# Antibody variants against a Lentilactobacillus PTS EIIB protein

The target is a PTS EIIB type-3 domain-containing protein from Lentilactobacillus: MKKVLLICENGISSHYLVKAAQPFIELYDAHIQLNATDIDHAASYSDKDVELVLVAPQATYHDEELHLFDEDTPVETIPDEIYGWGNGEKLVKLIMEKLSPVEAA

The starting binder is an antibody Fv: VH: QVQLVQSGAEVKKPGSSVKVSCKASGGNFSTDIINWVRQAPGQGLEWMGGINIMYDVTNYAQKFQGRVTITADKSTSTAYMELSSLRSEDTAVYYCARLILTDSGLGMVIDVWGQGTTVTVSS VL: QSVLTQPPSASGTPGQRVTISCSGSSSIVAYFQINWYQQLPGTAPKLLIYDNNKRASGVPDRFSGSKSGTSASLAISGLQSEDEADYYCAAWDFIINGQVFGGGIKLTVL

The predicted pose of the binder on its target:
């Protein structure tokens, strides 16, 4: 079970997007645990072995707020189309793509 | 108190296009999500598509993909729906509607409807 | 097949309690939040119920909503002649990222 954290401050509620993703986590057998938080509470996840951080588009976060996680942990901005419509299916596909093993150079 | 006021009725010939306007007042249009829903005479409600204005992204029902274009002009607080290649079955009342996230954060709902615009397509 | 299905009509007498139904065609509907809209003749729809059972501002408490699994209901107690309207169940469908509506039910008050 790979842990993914969604950080939202504006727009579609993070709870809604997590809810919309659940059927597709099951359908695609994604083996992910998706949690949502606001930026003020993101530090509580810094020791939870988070493998991917997703941030809301157009959000302005200070660099130090986003550097709470391991430097090797990917931080990705959710595309506007996915976030703006709460598209749970495309969100899960994005997560699965970003969690795919990177080929050795 | 948010209001949506639509343009007046239109009579169109088959093969032409129609562009319906929807002017918002009393809210913050730049963060609105505007949907378009139509209703043919004696029929139910049919979703056509929508625009999330904050992110400038659109989504269309598959049935209308390729014929419908939804846009917004923030400077006039006005959304538009253009339907092309009109045919007689496009005769309907066309509504704009504001979609919001509910206060529980668990769902989305239309809380405000425009008054409707009647479009009649006849030869 | 429609995602949400409603019978075409229902009727009641003043003062009666009536229940208007809405059925989901697949198990995914259990994940939806069901909303209800009232459409009086010749007017735009208006919101009655959102999130399955919450009343919109200004809606009398004689209107109530419920949901169990993939089935939803709108109940109207103390039926009045002005309740004669079309009633639509609806949801934002996160599979298609769009609105789905039931076919609507015409309520007649006799």
């Amino acid at each position: 079970m790979k842990k993914v954290l969604l950080i939202c401050e504006n727009g579609i509620s993070s709870h809604y997007l997590v809810k919309a993703a659940q059927p597709f986590i099951e359908l695609y057998d994604a083996h992910i645990q998706l949690n949502a938080t606001d930026i003020d509470h993101a530090a509580s996840y810094s020791d939870k072995d988070v493998e991917l951080v997703l941030v809301a588009p157009q959000a302005t976060y200070h660099d130090e707020e986003l550097h709470l996680f391991d430097e090797d942990t990917p931080v990705e901005t959710i595309p506007d189309e996915i976030y703006g419509w709460g598209n749970g299916e495309k969100l899960v596909k994005l997560i699965m793509e970003k969690l795919s093993p990177v080929e050795a150079a | 108190q948010v209001q949506l006021v639509q343009s007046g009725a239109e009579v169109k010939k088959p093969g032409s296009s129609v562009k319906v306007s929807c002017k918002a007042s009393g809210g913050n249009f730049s963060t609105d999500i505007i949907n378009w829903v139509r209703q043919a005479p004696g029929q139910g409600l049919e979703w056509m598509g929508g625009i999330n204005i904050m992110y400038d992204v659109t989504n269309y029902a598959q049935k209308f993909q390729g014929r419908v274009t939804i846009t917004a002009d923030k400077s006039t607080s006005t959304a538009y729906m253009e339907l092309s290649s009109l045919r007689s079955e496009d005769t309907a009342v066309y509504y704009c509607a504001r979609l919001i996230l509910t206060d529980s954060g668990l769902g989305m709902v239309i809380d405000v409807w425009g008054q409707g615009t009647t479009v009649t397509v006849s030869s | 097949q429609s995602v949400l299905t409603q019978p075409p009509s229902a009727s009641g007498t003043p003062g009666q309690r009536v229940t208007i139904s809405c059925s989901g065609s697949s198990s995914i509907v259990a994940y939806f939040q069901i909303n209800w809209y009232q459409q009086l003749p010749g007017t735009a729809p208006k919101l009655l119920i959102y999130d399955n059972n919450k009343r919109a501002s200004g809606v009398p408490d004689r209107f109530s909503g419920s949901k169990s699994g993939t089935s939803a209901s709108l109940a109207i107690s103390g039926l009045q002649s002005e309740d004669e309207a079309d009633y639509y169940c609806a949801a934002w469908d996160f599979i298609i990222n769009g609105q789905v509506f039931g076919g609507g039910i015409k309520l007649t008050v006799l």

Binder residues are marked HC (heavy chain) or LC (light chain), and unmarked residues belong to the target. Numbering is sequential along each chain. All structures and binding outcomes here come from computation, not experiment.

The site is mostly helical. CDR-H2 covers Pro57, Gln58 and the stretch from Asp80 to Trp85, while CDR-H3 lies against Ile12, Ser13, Tyr16 and Lys19. The light chain reaches Ala20, Pro23, Phe24 and Glu26, and both chains pack around Trp85. The starting design is the first running best.

## 1. HC Y55F

HC Tyr55, in CDR-H2, rests against Pro57, Gln58, Asp80, Tyr83 and Gly84. Is it true that Y55F would impair recognition of the target?

Not true; predicted recognition stays steady, and the running best stands. Phenylalanine touches the same residues, suggesting that the ring matters more than its hydroxyl.

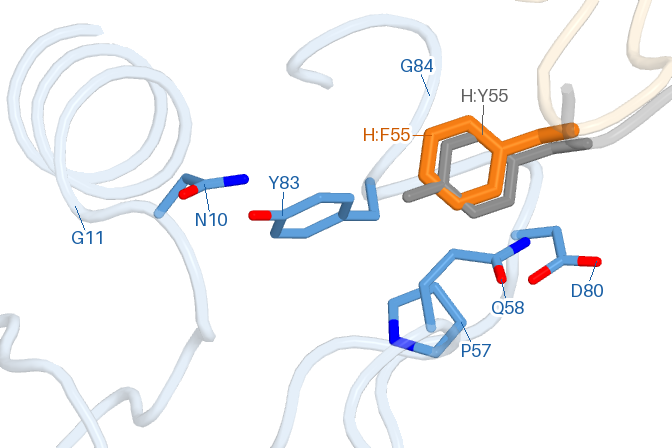
HC Y55F is shown with the old side chain gray, the new one orange and target residues, including Pro57, Asp80 and Tyr83, blue. Throughout, dashed lines are the polar contacts of just the one model drawn; some don't hold up in repeat predictions, and the text doesn't count them.

## 2. HC V57N

HC Val57, in CDR-H2, lies against Asp80, Glu81 and Trp85. Is V57N bad news for binding?

Yes, predicted binding is worse, and the mutant is dropped. It has no reliably modelled pose, so its contacts are unknown. A polar amide may be a poor replacement for valine's methyl groups beside Trp85.

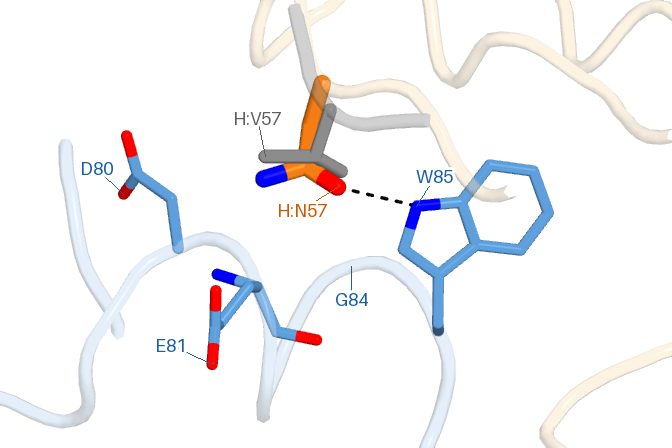
HC V57N is shown with target Asp80, Glu81, Gly84 and Trp85.

## 3. HC G50R

HC Gly50, in CDR-H2, only grazes Trp85. Should the G50R mutant bind worse than the running best?

Yes, it is predicted to bind far worse and is set aside. No dependable pose emerges, but there is plausibly too little room here for a long, charged side chain.

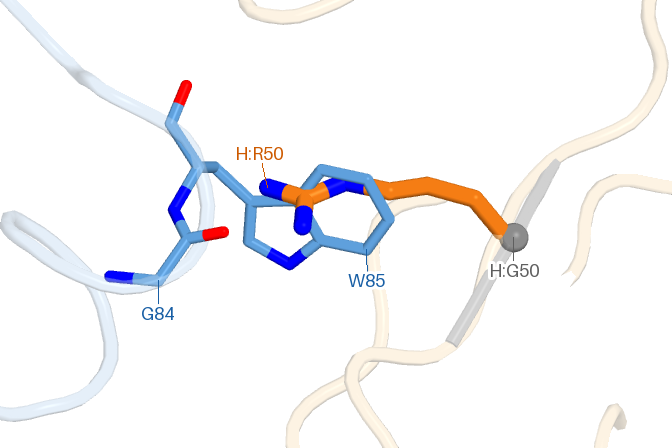
HC G50R is laid onto the earlier design's pose, beside target Gly84 and Trp85.

## 4. HC L106E

HC Leu106, in CDR-H3, hydrogen-bonds to Lys19 through its backbone. Is the L106E mutant going to bind worse?

No, it is predicted to bind better and becomes the running best. Glutamate keeps the backbone bond and adds a salt bridge to Lys19, although HC Glu106's gain comes with the loss of LC Tyr31's backbone bond to that lysine. A negative charge probably suits this positive neighbour better than a hydrocarbon does.

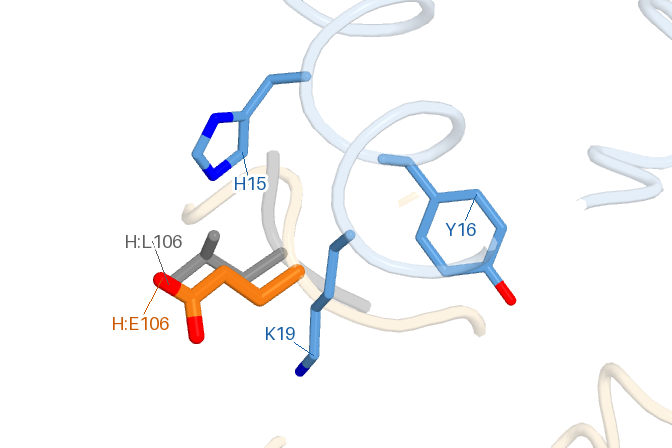
HC L106E is shown with target His15, Tyr16 and Lys19.

## 5. HC N59Y

HC Asn59, in CDR-H2, sits against Trp85. N59Y would impair recognition: true or false?

True; predicted recognition is greatly impaired, so asparagine stays. The mutant cannot be placed with confidence. Aromatic rings often pair well, but this one may crowd a tryptophan that is already closely surrounded.

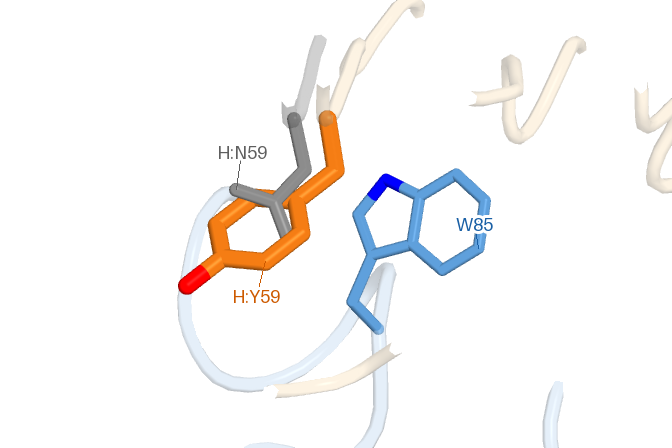
HC N59Y is shown with target Trp85.

## 6. LC F94I

In the running best, LC Phe94 of CDR-L3 contacts Ala20, Pro23 and Phe24. Does F94I spell trouble for binding?

No, predicted binding is far better, and F94I joins HC L106E in the running best. Isoleucine packs against Pro23 and Phe24. Elsewhere, the HC Val57 backbone gains a hydrogen bond to Trp85, and LC Tyr31 regains its bond to Lys19. LC Asn97 trades packing against Trp85 for a hydrogen bond to that residue's backbone. The smaller side chain may let both chains settle more snugly.

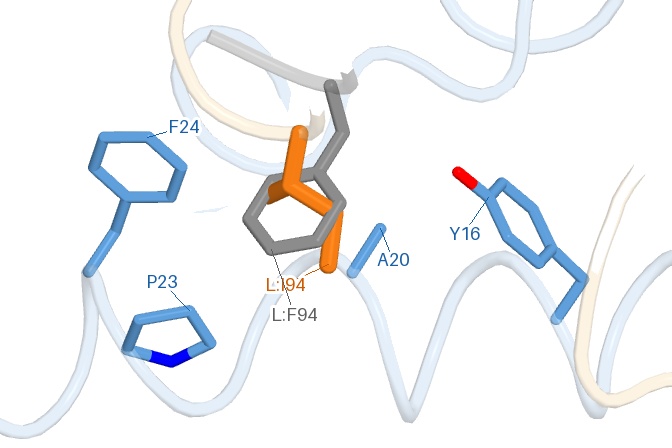
LC F94I is shown with target Tyr16, Ala20, Pro23 and Phe24.

## 7. HC M108V

HC Met108, in CDR-H3, leans on Tyr16. Should we expect M108V to bind worse than the running best?

Yes, computed binding is worse, and methionine is kept. Valine makes no lasting target contact, and hydrogen bonds from HC Glu106 to His15 and from LC Tyr31 to Lys19 disappear. Valine is probably too short to reach Tyr16.

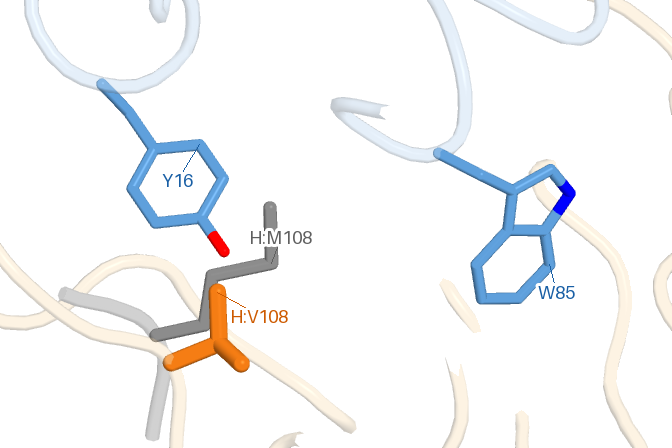
HC M108V is shown with target Tyr16 and Trp85.

## 8. HC Y55F

HC Tyr55 still touches Pro57, Gln58, Asp80, Tyr83 and Gly84. With HC L106E and LC F94I in place, is the Y55F mutant going to bind worse?

No, it is predicted to bind about equally, and the running best is unchanged. The same contacts persist, so the hydroxyl again seems dispensable.

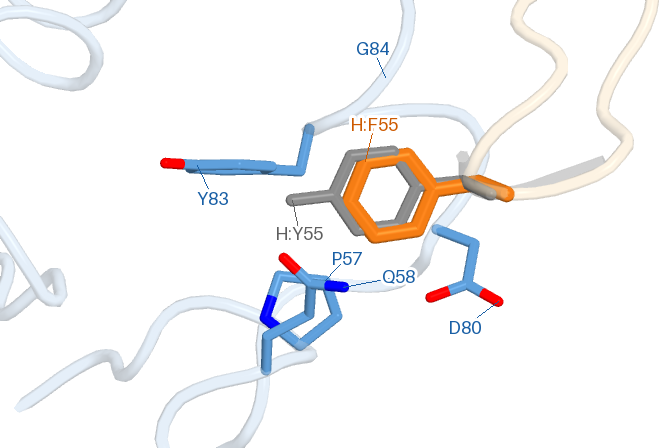
HC Y55F is shown with target Pro57, Gln58, Asp80, Tyr83 and Gly84.

## 9. LC I95T

LC Ile95, in CDR-L3, packs against Phe24. Is it true that I95T would impair recognition?

Not true; modelled recognition holds steady, and the running best stays. Threonine merely brushes Phe24 and Glu89. The backbone bonds from HC Val57 to Trp85 and from LC Tyr31 to Lys19 are lost, as is HC Leu101's contact with Ser13. The contacts do not explain why this costs so little.

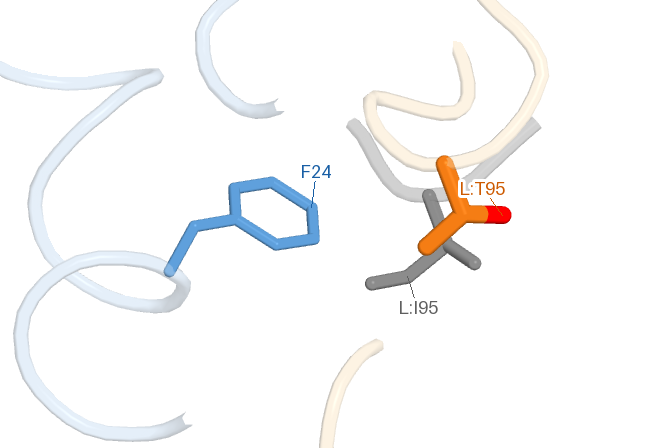
LC I95T is shown with target Phe24.

## 10. HC T58W/G105I/G107L

HC Thr58, in CDR-H2, skims Trp85. In CDR-H3, HC Gly105 shares a backbone-to-backbone hydrogen bond with Tyr16, which HC Gly107 touches lightly. Is T58W/G105I/G107L bad news for binding?

Yes, predicted binding is worse, and none of the three is kept. HC Trp58 finds no stable contact, HC Ile105 swaps the backbone bond for packing against His15, and HC Leu107 scarcely reaches Tyr16. LC Trp92 gains packing and a hydrogen bond with Tyr16, but HC Leu101 loses contact with it. Hydrogen bonds from HC Glu106 to His15 and from LC Asn97 to Trp85 also go. Replacing the glycines may distort CDR-H3, though no single substitution can be blamed.

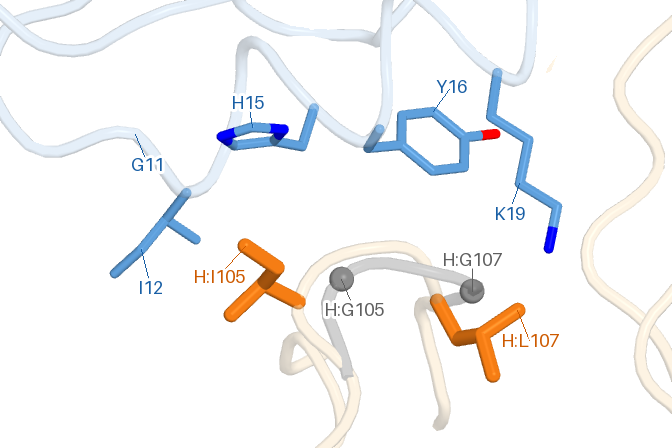
HC G105I/G107L is shown with target Ile12, His15, Tyr16 and Lys19.

## 11. HC Y55F/L101I with LC I28Y

HC Tyr55 covers the patch around Pro57 and Tyr83, and HC Leu101 of CDR-H3 contacts Ile12, Ser13 and Tyr16. LC Ile28 of CDR-L1 meets Pro23. Should HC Y55F/L101I with LC I28Y bind worse than the running best?

No, this mutant is expected to bind better, and all three substitutions enter the running best. Each new residue keeps its predecessor's partners, while LC Ile95 gains contact with Pro23 and HC Asn52 loses its packing against Trp85. A subtly better fit is possible, but the contacts do not settle the cause. HC Y55F alone is neutral, which points toward the other substitutions or the combination.

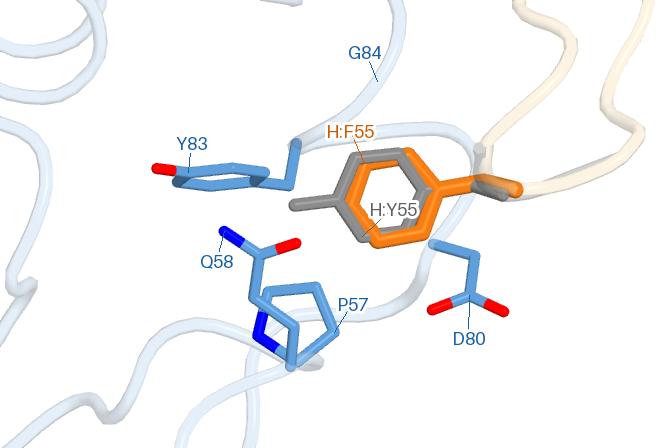
HC Y55F is shown with target Pro57, Gln58, Asp80, Tyr83 and Gly84.

## 12. LC I95F

LC Ile95 now touches both Pro23 and Phe24. Is the I95F mutant going to bind worse?

No, predicted binding is about equal, and isoleucine remains. Phenylalanine touches only Phe24, LC Tyr28 leaves Pro23, and LC Tyr31 loses its hydrogen bonds to Lys19 and Glu26. Since threonine is also tolerated, this position appears undemanding about size.

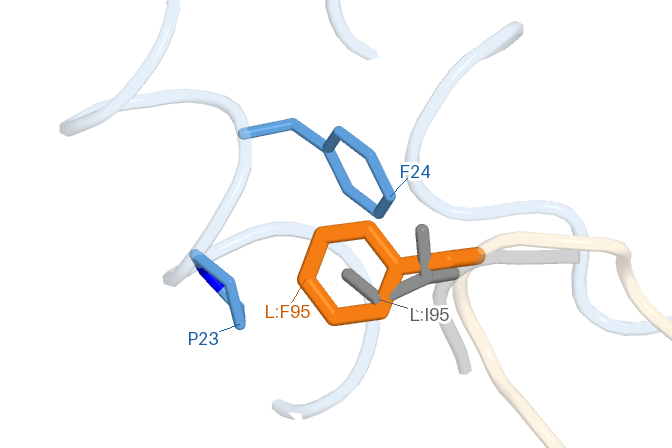
LC I95F is shown with target Pro23 and Phe24.

## 13. LC Y31V

LC Tyr31, in CDR-L1, rests on Pro23, hydrogen-bonds to Glu26 and bonds to Lys19 through its backbone. Y31V would impair recognition: true or false?

False; computed recognition is about the same, and the running best stands. Valine retains only the backbone bond, and LC Ile95 loses contact with Pro23. The tyrosine side chain apparently adds little, perhaps because water can replace it beside Glu26.

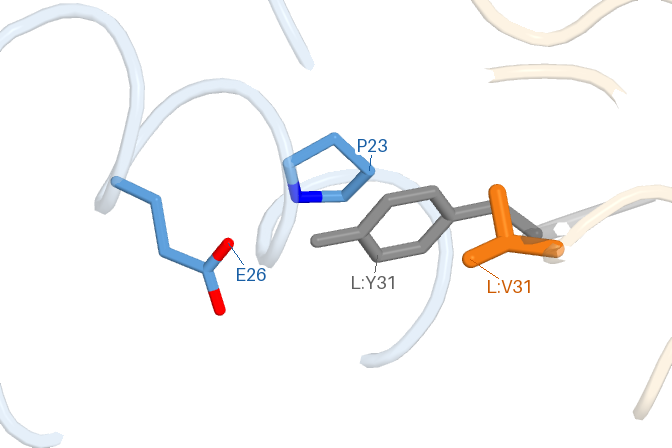
LC Y31V is shown with target Pro23 and Glu26.

## 14. HC E106D

HC Glu106 packs against His15 and Lys19, with a hydrogen bond to the first and a salt bridge to the second. Is E106D bad news for binding?

It is predicted to be neither good nor bad, so glutamate stays. Aspartate bonds to His15 and touches Lys19 without the salt bridge. LC Tyr31 loses its bond to Lys19, and LC Ile95 its contact with Pro23. A nearby negative charge may matter more than an exact bridging geometry.

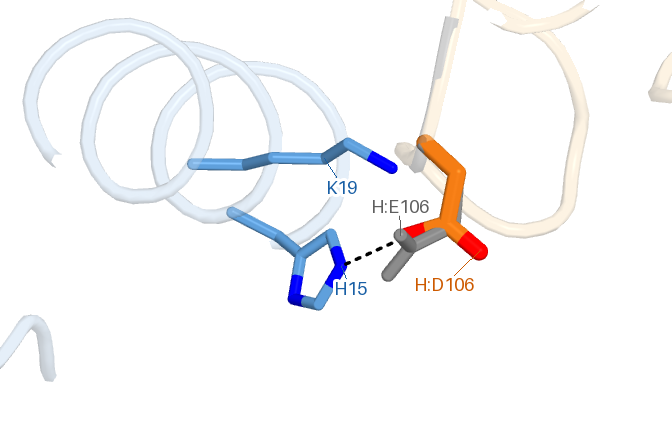
HC E106D is shown with target His15 and Lys19.

## 15. HC E106R

HC Glu106 still engages His15 and Lys19. Should the E106R mutant bind worse than the running best?

Yes, it is predicted to bind far worse and is discarded. Arginine lies against Lys19, bringing two positive charges together. LC Ile94 gains contacts with Phe24 and Asn87, and LC Asn97 packs against Trp85. However, HC Ile101 leaves Ile12, and the backbone bonds from HC Val57 to Trp85 and from HC Gly105 to Tyr16 break. Repulsion is the likely cause, consistent with both acidic residues faring well here.

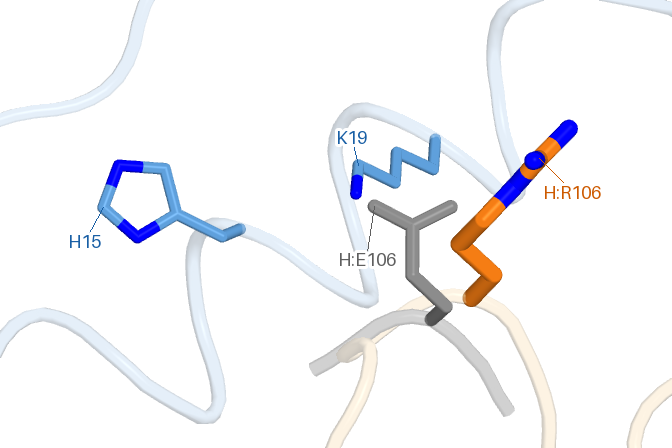
HC E106R is shown with target His15 and Lys19.

## 16. HC N35S

HC Asn35, in CDR-H1, makes only glancing contact with Trp85. Is the N35S mutant going to bind worse?

No, modelled binding is about equal, and the running best is retained. Serine has no persistent target contact, and there is probably little to lose here.

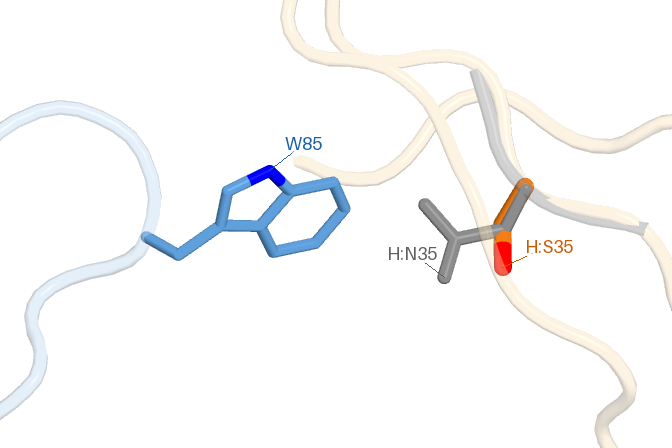
HC N35S is shown with target Trp85.

## What this target wants

The overall best is mutant 11, carrying HC Y55F/L101I/L106E and LC I28Y/F94I: VH: QVQLVQSGAEVKKPGSSVKVSCKASGGNFSTDIINWVRQAPGQGLEWMGGINIMFDVTNYAQKFQGRVTITADKSTSTAYMELSSLRSEDTAVYYCARLIITDSGEGMVIDVWGQGTTVTVSS VL: QSVLTQPPSASGTPGQRVTISCSGSSSYVAYFQINWYQQLPGTAPKLLIYDNNKRASGVPDRFSGSKSGTSASLAISGLQSEDEADYYCAAWDIIINGQVFGGGIKLTVL

It is predicted to bind far better than the start, with a confidently modelled interface.

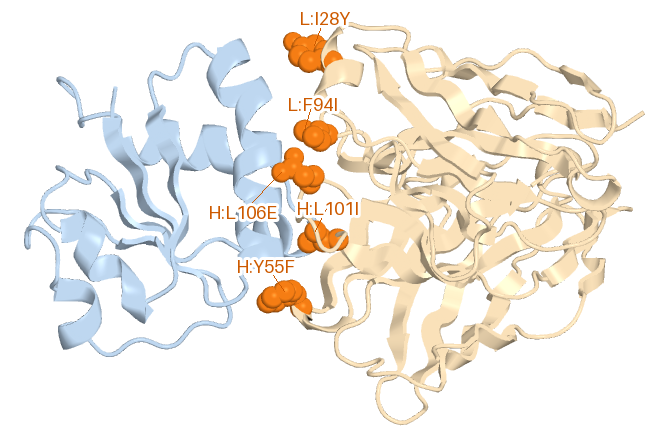
The whole final complex is shown with the target pale blue, the binder pale orange and side chains that differ from the start as orange spheres.

Along the target helix bearing His15, Tyr16 and Lys19, the predictions favor an acidic residue at HC 106 and methionine's reach at HC 108. Leucine or isoleucine at HC 101 covers Ile12, Ser13 and Tyr16. Keeping HC Gly105 and HC Gly107 looks prudent, though neither is tested alone.

Around Trp85, they favor compact residues: HC Gly50, HC Val57 and HC Asn59. Either tyrosine or phenylalanine serves at HC 55. Near Ala20, Pro23 and Phe24, they strongly prefer isoleucine to phenylalanine at LC 94, while LC 31 and LC 95 tolerate the substitutions tried. LC Tyr28 has support only as part of a combination.

The predictions argue against a positive charge facing Lys19, bulky replacements beside Trp85, a polar amide at HC 57 and a short side chain at HC 108.